A phenylalanine in a loop, flanked by an asparagine and an aspartate, marked this site on the target, a putative bacterial ribose-5-phosphate isomerase B. The binder was a 124-residue nanobody. All structures and binding outcomes here were computed, and none was measured in an assay.

Target sequence: MIYLGADHRGFGLKGAIKEKLKLHNFDVVDIGAHNLEEGDDYPEIAFSVAQRVSKDEKSFGILFCGSGAGMCITANKAPGVRATVGVNPDMVRSARSDDNINILCIAADFCSESEAWAMIELFLDTAFDDKPQHARRLDQITHYENSSSH

Starting binder: QVQLVESGGGLVQPGGSLRLSCAASGFALKDYINAWFRQAPGKEREGVSWLRRNGILATYVDSVKDRFTISRHNANNTVYLQMNMLKPEDTAIYYCAAGETFSDGLLPSKYAYWGQGTQVTVSS

Here is the predicted structure of the unmutated complex.
Amino acid sequence: MIYLGADHRGFGLKGAIKEKLKLHNFDVVDIGAHNLEEGDDYPEIAFSVAQRVSKDEKSFGILFCGSGAGMCITANKAPGVRATVGVNPDMVRSARSDDNINILCIAADFCSESEAWAMIELFLDTAFDDKPQHARRLDQITHYENSSSH
Amino acid sequence: QVQLVESGGGLVQPGGSLRLSCAASGFALKDYINAWFRQAPGKEREGVSWLRRNGILATYVDSVKDRFTISRHNANNTVYLQMNMLKPEDTAIYYCAAGETFSDGLLPSKYAYWGQGTQVTVSS
């Protein structure tokens, strides 16, 4: 399952990517926003996507906003979520293979639809490499999350 | 060299379950899309399910959706097909395949590597 979320700045790009995902036979749930609303607040949408991804080990999330930073910060508050802002396709491949990211944040103000799609293709087509050093670092992050949760 | 070997087929009653395994040697399954195909007597080979390289996102043909689950275990270099609520129409030879396509994972022509097949028979 792929969960999508966007604020008003990412709304159009989310819509275009949603149609491409459907053409490639992905199962997609659009969490919102469902209407273009100037000044809408991204954290509620980002939390909703992050909570779903956190509870469904067979899922990914893709979030769209202006810079990507706010949604990325918000999504990473959910335990087990590993979100990053995509820079380019090679960076996204590395984040999947090395860091097992499960949420990709797209900076709609700074990339075209074709650039976003190139990143999303690698996000959805790259496996975590399961190298011991990568798994160990992810375990350290998980332990920190659990020990800091009070 | 490069090889895919299926196992776990057999005879089962309607409503029963089987788990097929496909072990790869000579290459890493995680670098490919992985699929199960089946061929019933007198029919063409058809796609059953395929798993994207990420090992998480899967697609199923409608007739097996919610009954079959494809998965991959990278440590064992093995892809599985868990088959539940088996029906007589699921009777076929099941083939494991590996390929490089992004979007057309249910087409046999998109796969370069094939196993020899394992028989699944569902009869009362």
């Amino acid at each position: 399952m792929i969960y999508l979320g966007a604020d008003h700045r990412g709304f159009g790009l989310k819509g275009a990517i949603k149609e491409k995902l459907k053409l490639h036979n992905f199962d997609v749930v659009d969490i919102g926003a469902h209407n273009l609303e100037e000044g809408d607040d991204y954290p509620e949408i980002a939390f909703s996507v992050a909570q779903r991804v956190s509870k469904d080990e067979k899922s990914f999330g893709i979030l769209f906003c202006g810079s990507g930073a706010g949604m990325c910060i918000t999504a990473n508050k959910a335990p087990g979520v590993r979100a990053t802002v995509g820079v380019n396709p090679d960076m996204v491949r590395s984040a999947r293979s090395d860091d097992n990211i499960n949420i990709l944040c797209i900076a709609a103000d700074f990339c075209s639809e074709s650039e976003a799609w190139a990143m999303i293709e690698l996000f959805l087509d790259t496996a975590f490499d399961d190298k011991p050093q990568h798994a160990r670092r992810l375990d350290q992050i998980t332990h920190y999350e659990n020990s800091s949760s009070h | 060299q490069v090889q895919l070997v299926e196992s776990g087929g057999g005879l089962v009653q309607p409503g029963g379950s089987l788990r097929l395994s496909c072990a790869a040697s000579g290459f890493a399954l995680k670098d490919y899309i992985n699929a199960w195909f089946r061929q019933a007597p007198g029919k063409e080979r058809e796609g059953v399910s395929w798993l994207r390289r990420n090992g998480i996102l899967a697609t199923y043909v409608d007739s097996v959706k919610d009954r079959f689950t494809i998965s991959r275990h990278n440590a064992n270099n093995t892809v599985y097909l868990q088959m539940n609520m088996l029906k007589p129409e699921d009777t076929a030879i099941y083939y494991c395949a590996a390929g490089e396509t992004f979007s057309d994972g249910l087409l046999p022509s998109k796969y370069a590597y094939w196993g020899q097949g394992t028989q699944v028979t569902v009869s009362s």

Numbering is sequential along each chain and follows no antibody scheme. Each step changed the incumbent, meaning the best binder so far. At the start, the binder's CDR2 loop lay across target Phe26, Phe60, Leu124 and Asp125, while Phe102 of its CDR3 sat among target His24, Phe26, Trp117, Glu121 and Asp125.

## Step 1: position 52

Arg52 to Trp likely made a tighter binder than the incumbent, and was kept. In CDR2, the arginine had rested on target Phe26 and hydrogen-bonded to the backbone of target His24. Tryptophan retained only the Phe26 contact, where an aromatic ring may have been the better partner. Elsewhere, binder Thr59 reached target Asn25 and framework Lys65 formed a salt bridge with target Asp27, although binder Asn74 lost its hydrogen bond to target Asp130.

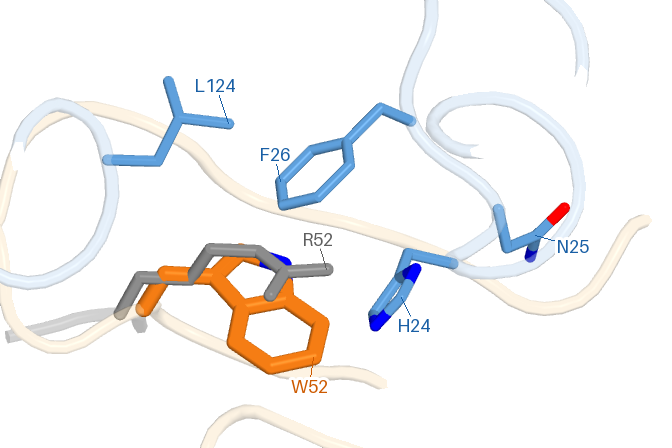
Arg52 to Trp, with the old side chain in gray, the new one in orange, and target His24, Asn25, Phe26 and Leu124 in blue. Throughout, dashed lines are the polar contacts of just the one model drawn; the text follows the consensus of the predictions, so the two can differ.

## Step 2: positions 52 and 57

Changing Trp52 to Tyr and Leu57 to Asn greatly weakened predicted binding, and the incumbent stayed. Both old CDR2 residues had touched target Phe26, and the leucine also reached target Ile2 and Phe60. The variant could not be placed reliably, so no new contacts explained the loss or singled out either change.

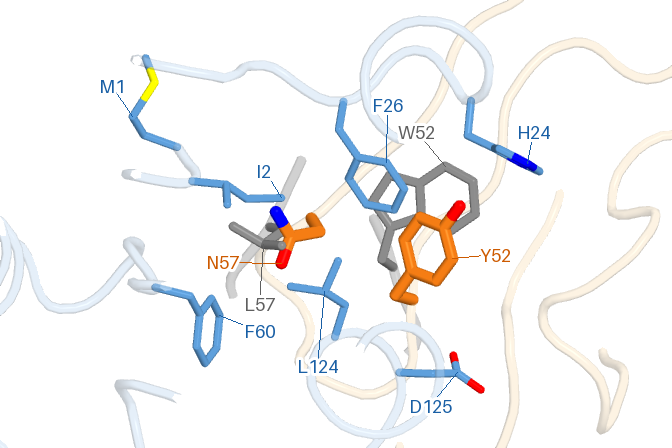
Trp52 to Tyr and Leu57 to Asn, near target Ile2, Phe26 and Phe60.

## Step 3: position 56

Compared with the incumbent, the binder carrying Ile56 to Tyr showed a loss of predicted affinity and was set aside. Both side chains lay against target Lys58 and Phe60, so the contacts did not explain the difference. A large ring with a hydroxyl may have fitted this CDR2 position less well than a compact, branched chain.

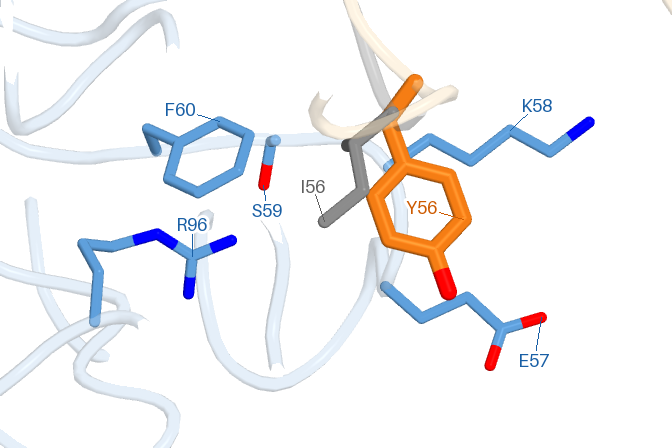
Ile56 to Tyr, beside target Glu57, Lys58 and Phe60.

## Step 4: positions 52 and 58

With Trp52 to Tyr and Ala58 to Thr, the design likely ranked above the incumbent as a binder, and both changes were carried forward. Tyrosine kept a ring against target Phe26, while binder position 58 made no lasting contact before or after. Binder Ile33 now met target Asp125. Binder Asn54 traded packing against target Phe60 and Leu124 for contact with target Ala127 and a main-chain hydrogen bond with Asp125. CDR2 may have settled more favorably, but neither change could be credited alone.

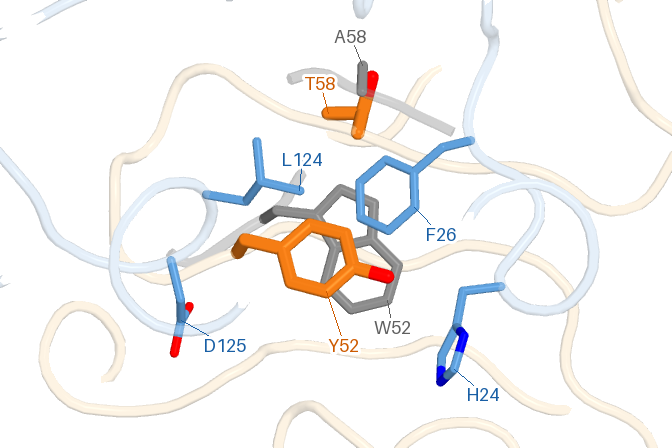
Trp52 to Tyr and Ala58 to Thr, with target Phe26, Leu124 and Asp125.

## Step 5: positions 57 and 102

The binder with Leu57 to Arg and Phe102 to Lys was expected to bind far less avidly than the incumbent, and was dropped. The old residues had together covered target Phe26, Phe60, Trp117 and Leu124. No dependable complex emerged for the variant. Burying two charges against this largely nonpolar surface would probably have been costly, since both would have had to shed water.

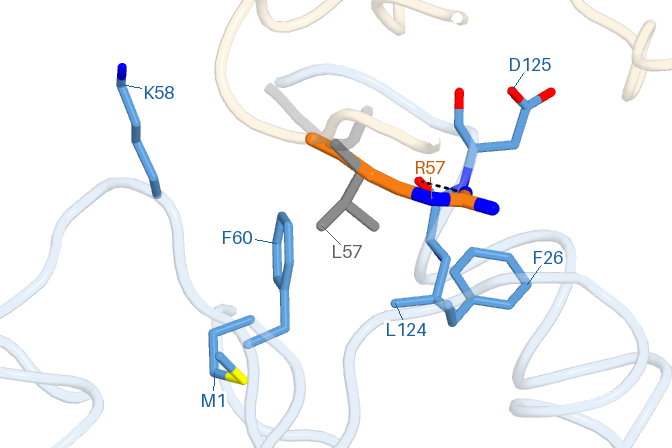
Leu57 to Arg, among target Phe26, Lys58, Phe60 and Leu124.

## Step 6: positions 33 and 53

Modelling suggested that Ile33 to Thr with Arg53 to Glu severely hindered recognition of the target, so neither was kept. Ile33 in CDR1 had leaned on target Asp125, and Arg53 in CDR2 had formed a salt bridge with it. The variant's placement was uncertain, but glutamate would plausibly have turned that attraction into repulsion.

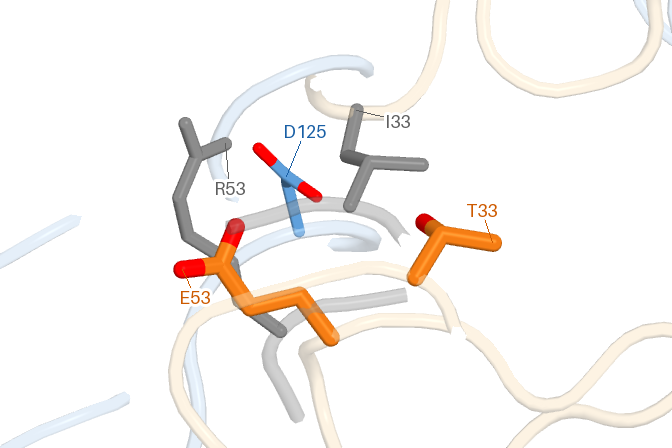
Arg53 to Glu and Ile33 to Thr, around target Asp125.

## Step 7: positions 57 and 106

Leu57 to Asn and Leu106 to Gln likely made the binder tighter, giving a new incumbent. Asparagine still touched target Phe26 and Phe60, and replaced leucine's packing against target Leu124 with a hydrogen bond to that residue's backbone. CDR3 position 106 only grazed the target in either form, which made the new bond the more plausible cause, though it was not isolated. Binder Tyr52 and Asn57 had fared badly together in step 2, without Thr58 and Gln106, so their value apparently depended on context.

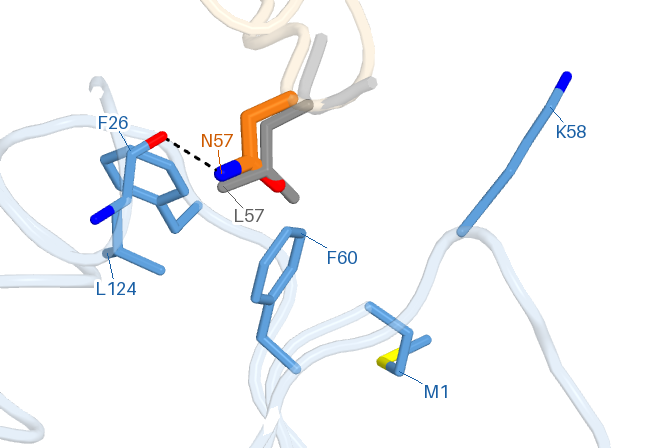
Leu57 to Asn, with target Phe26, Phe60 and Leu124.

## Step 8: positions 56 and 57

The predicted consequence of Ile56 to Val and Asn57 to Leu was weakened binding, and the incumbent stood. The shorter valine reached target Lys58 but no longer Phe60. Leucine lay against target Phe26 and Leu124, but lacked asparagine's hydrogen bond and Phe60 contact. Binder Asn54 also let go of target Asp125 and Ala127, suggesting a cost spread along CDR2.

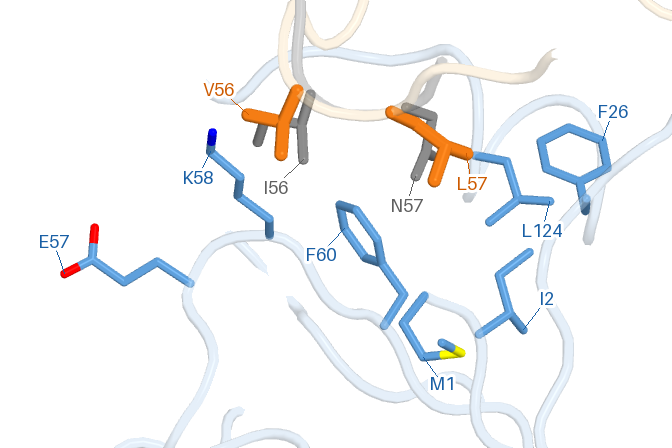
Asn57 to Leu and Ile56 to Val, near target Phe26, Lys58, Phe60 and Leu124.

## Step 9: positions 59 and 102

Against the incumbent, the binder carrying Thr59 to Gln and Phe102 to Arg showed a large loss of computed affinity and was discarded. The threonine had touched target Asn25 and Phe26, while the phenylalanine had nestled among target Phe26, Trp117 and Leu124. No reliable arrangement was found afterwards. As in step 5, a charge probably made a poor substitute for the ring, despite target Glu121 and Asp125 nearby.

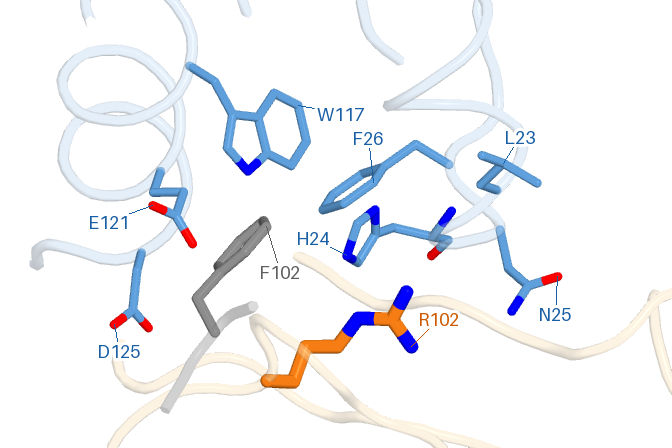
Phe102 to Arg, laid onto the earlier design's pose beside target Phe26, Trp117 and Glu121.

## Step 10: positions 33, 57, 102 and 106

With Ile33 to Tyr, Asn57 to Trp, Phe102 to Arg and Gln106 to Asn, the design likely ranked far below the incumbent as a binder, and was not retained. Its position on the target was unresolved. It lacked both the CDR3 ring and the amide that had bonded to target Leu124, and it added bulk in CDR1 and CDR2. Any of these could have contributed.

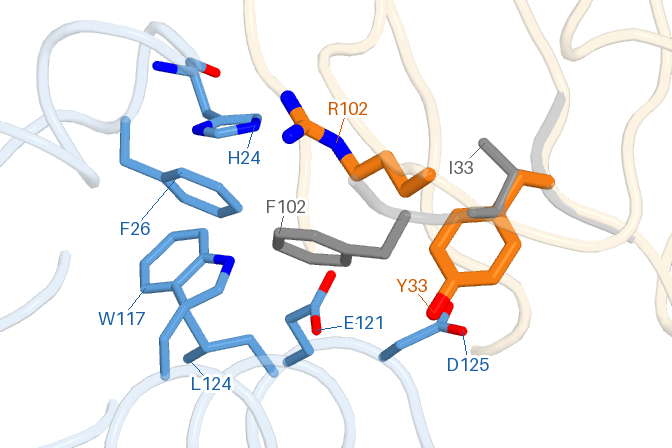
Phe102 to Arg and Ile33 to Tyr, overlaid on the earlier design's pose with target Phe26, Trp117 and Asp125.

## Step 11: positions 56, 57, 59 and 103

The binder with Ile56 to Leu, Asn57 to Ser, Thr59 to Ile and Ser103 to Asn was expected to bind less avidly than the incumbent, which remained. Binder positions 56 and 59 kept their partners. Serine preserved the bond to target Leu124 but no longer reached target Phe26 or Phe60, perhaps leaving a gap. In CDR3, Asn103 still hydrogen-bonded to target Trp117 and Glu121, though a backbone bond to the latter disappeared. Binder Ile33 also left target Asp125.

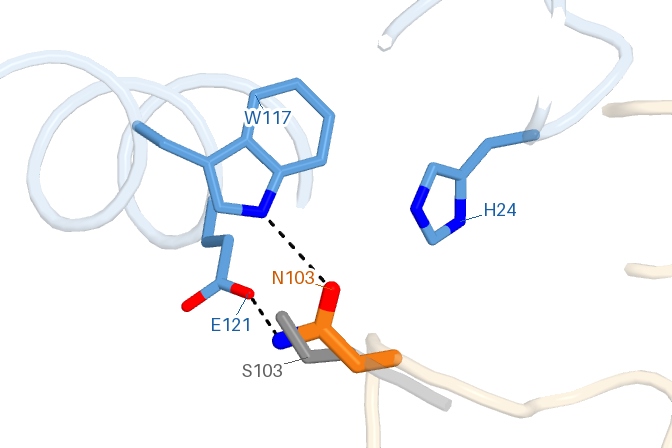
Ser103 to Asn, with target His24, Trp117 and Glu121.

## Step 12: positions 52 and 103

Our model suggested that Tyr52 to Trp with Ser103 to Arg strongly hindered recognition, and both were dropped. The tyrosine had touched target Phe26 and Asp125, and the serine had bonded to target Trp117 and Glu121. The new contacts could not be established. Since tryptophan had been accommodated earlier, crowding by arginine was the likelier explanation.

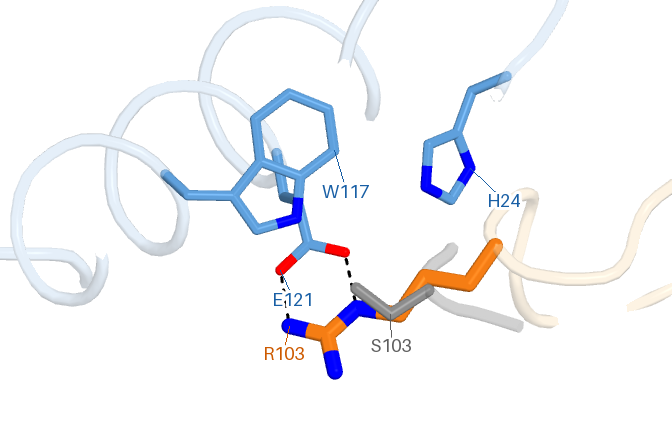
Ser103 to Arg, beside target His24, Trp117 and Glu121.

## Step 13: positions 101, 105, 106 and 112

Thr101 to Asp, Gly105 to Val, Gln106 to Leu and Ala112 to Leu likely made a tighter binder than the incumbent, and all four CDR3 changes were adopted. Leu106 settled against target His24, which glutamine had only brushed, and binder Val105 came into light contact with it. Binder positions 101 and 112 still had no steady partner. Added nonpolar cover over the histidine may have helped, even though binder Ser103 lost its hydrogen bonds to target Trp117 and Glu121.

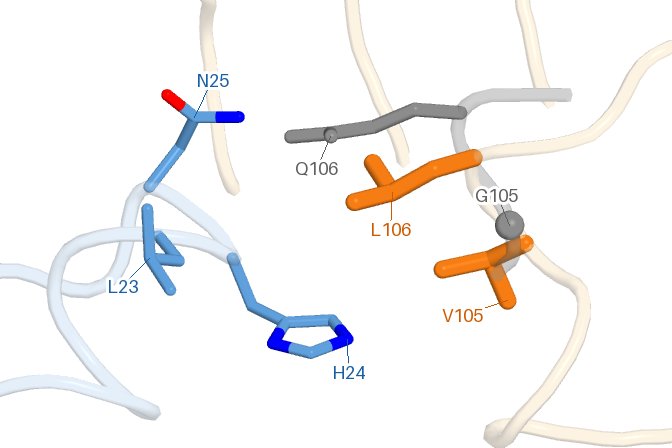
Gln106 to Leu and Gly105 to Val, near target Leu23, His24 and Asn25.

## Step 14: positions 59 and 103

Changing Thr59 to Ser and Ser103 to Tyr sharply weakened modelled binding, so the incumbent held. The new serine kept threonine's contacts and added a hydrogen bond to the backbone of target His24, while binder position 103 only skimmed target Glu121 in either form. Binder Asn57 left target Phe26 and binder Leu106 left target His24, but other contacts formed. This mixed exchange did not explain so large a loss.

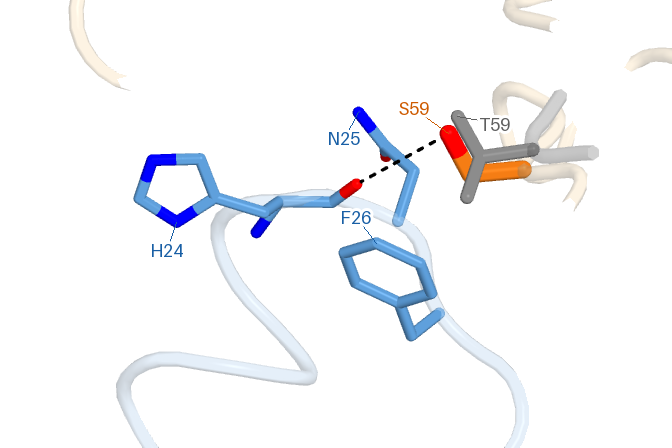
Thr59 to Ser, with target His24, Asn25 and Phe26.

## Step 15: position 53

Compared with the incumbent, the binder carrying Arg53 to Lys showed essentially no change in predicted affinity, and arginine was retained. Lysine reproduced every contact with target Asp125, including the salt bridge. A positive charge on a long side chain therefore seemed to matter more than arginine's particular shape.

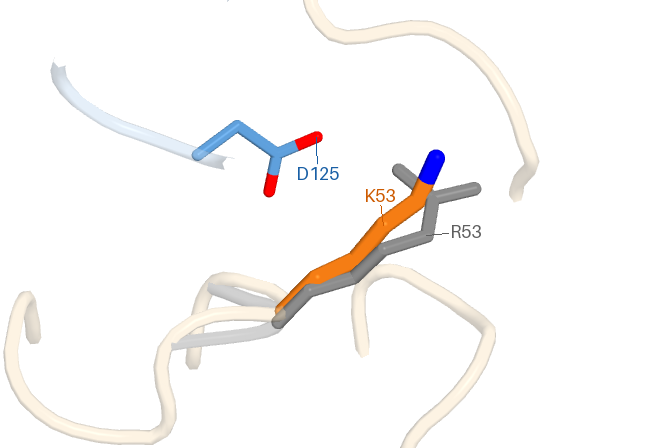
Arg53 to Lys, beside target Asp125.

## Step 16: positions 52, 54, 56 and 104

With Tyr52 to Arg, Asn54 to Ser, Ile56 to Val and Asp104 to Leu, the design likely fell far below the incumbent as a binder, and was rejected. The three old CDR2 residues had engaged target Phe26, Phe60, Leu124 and Asp125, whereas Asp104 in CDR3 had no consistent partner. Without a trustworthy structure, disruption of CDR2 remained only a plausible cause.

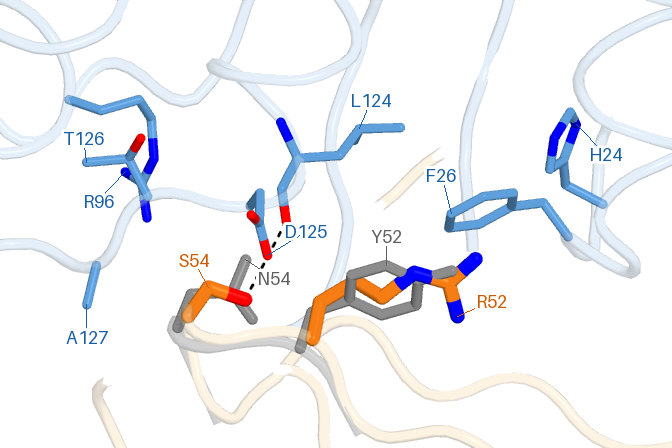
Asn54 to Ser and Tyr52 to Arg, among target Phe26, Leu124, Asp125 and Ala127.

## The resulting design

The best design came from step 13. It was predicted to bind far better than the start, with a confidently modelled interface, and carried Tyr52, Asn57, Thr58, Asp101, Val105 and Leu112, with position 106 back at its original leucine.

Final binder: QVQLVESGGGLVQPGGSLRLSCAASGFALKDYINAWFRQAPGKEREGVSWLYRNGINTTYVDSVKDRFTISRHNANNTVYLQMNMLKPEDTAIYYCAAGEDFSDVLLPSKYLYWGQGTQVTVSS

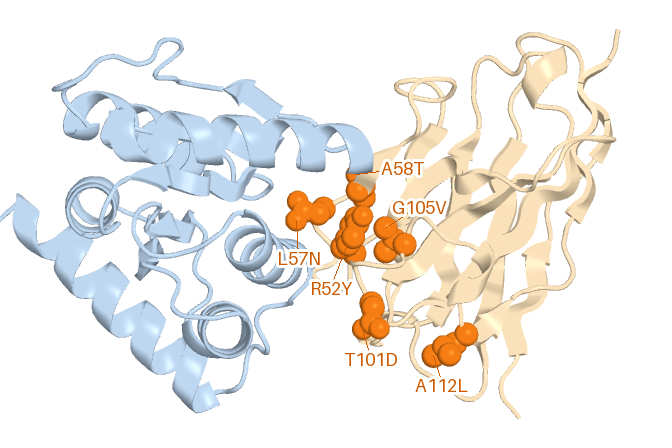
The whole final complex, with the target in pale blue, the binder in pale orange and side chains that differ from the start as orange spheres.

The predictions favored a binder that surrounded target Phe26 with uncharged side chains, notably rings at binder positions 52 and 102. They favored arginine or lysine at 53 opposite target Asp125, and isoleucine at 56 against target Lys58 and Phe60. Asparagines at binder positions 54 and 57 secured the target backbone around Leu124, though the benefit at 57 depended on the surrounding sequence. Binder Ile33, Thr59, Lys65 and Leu106 completed the edges of the interface.

The predictions disfavored tyrosine at binder position 56. They also went against designs with a positive charge at 57 or 102, an acid at 53 or a bulky residue at 103, although each of these was tried only alongside other changes.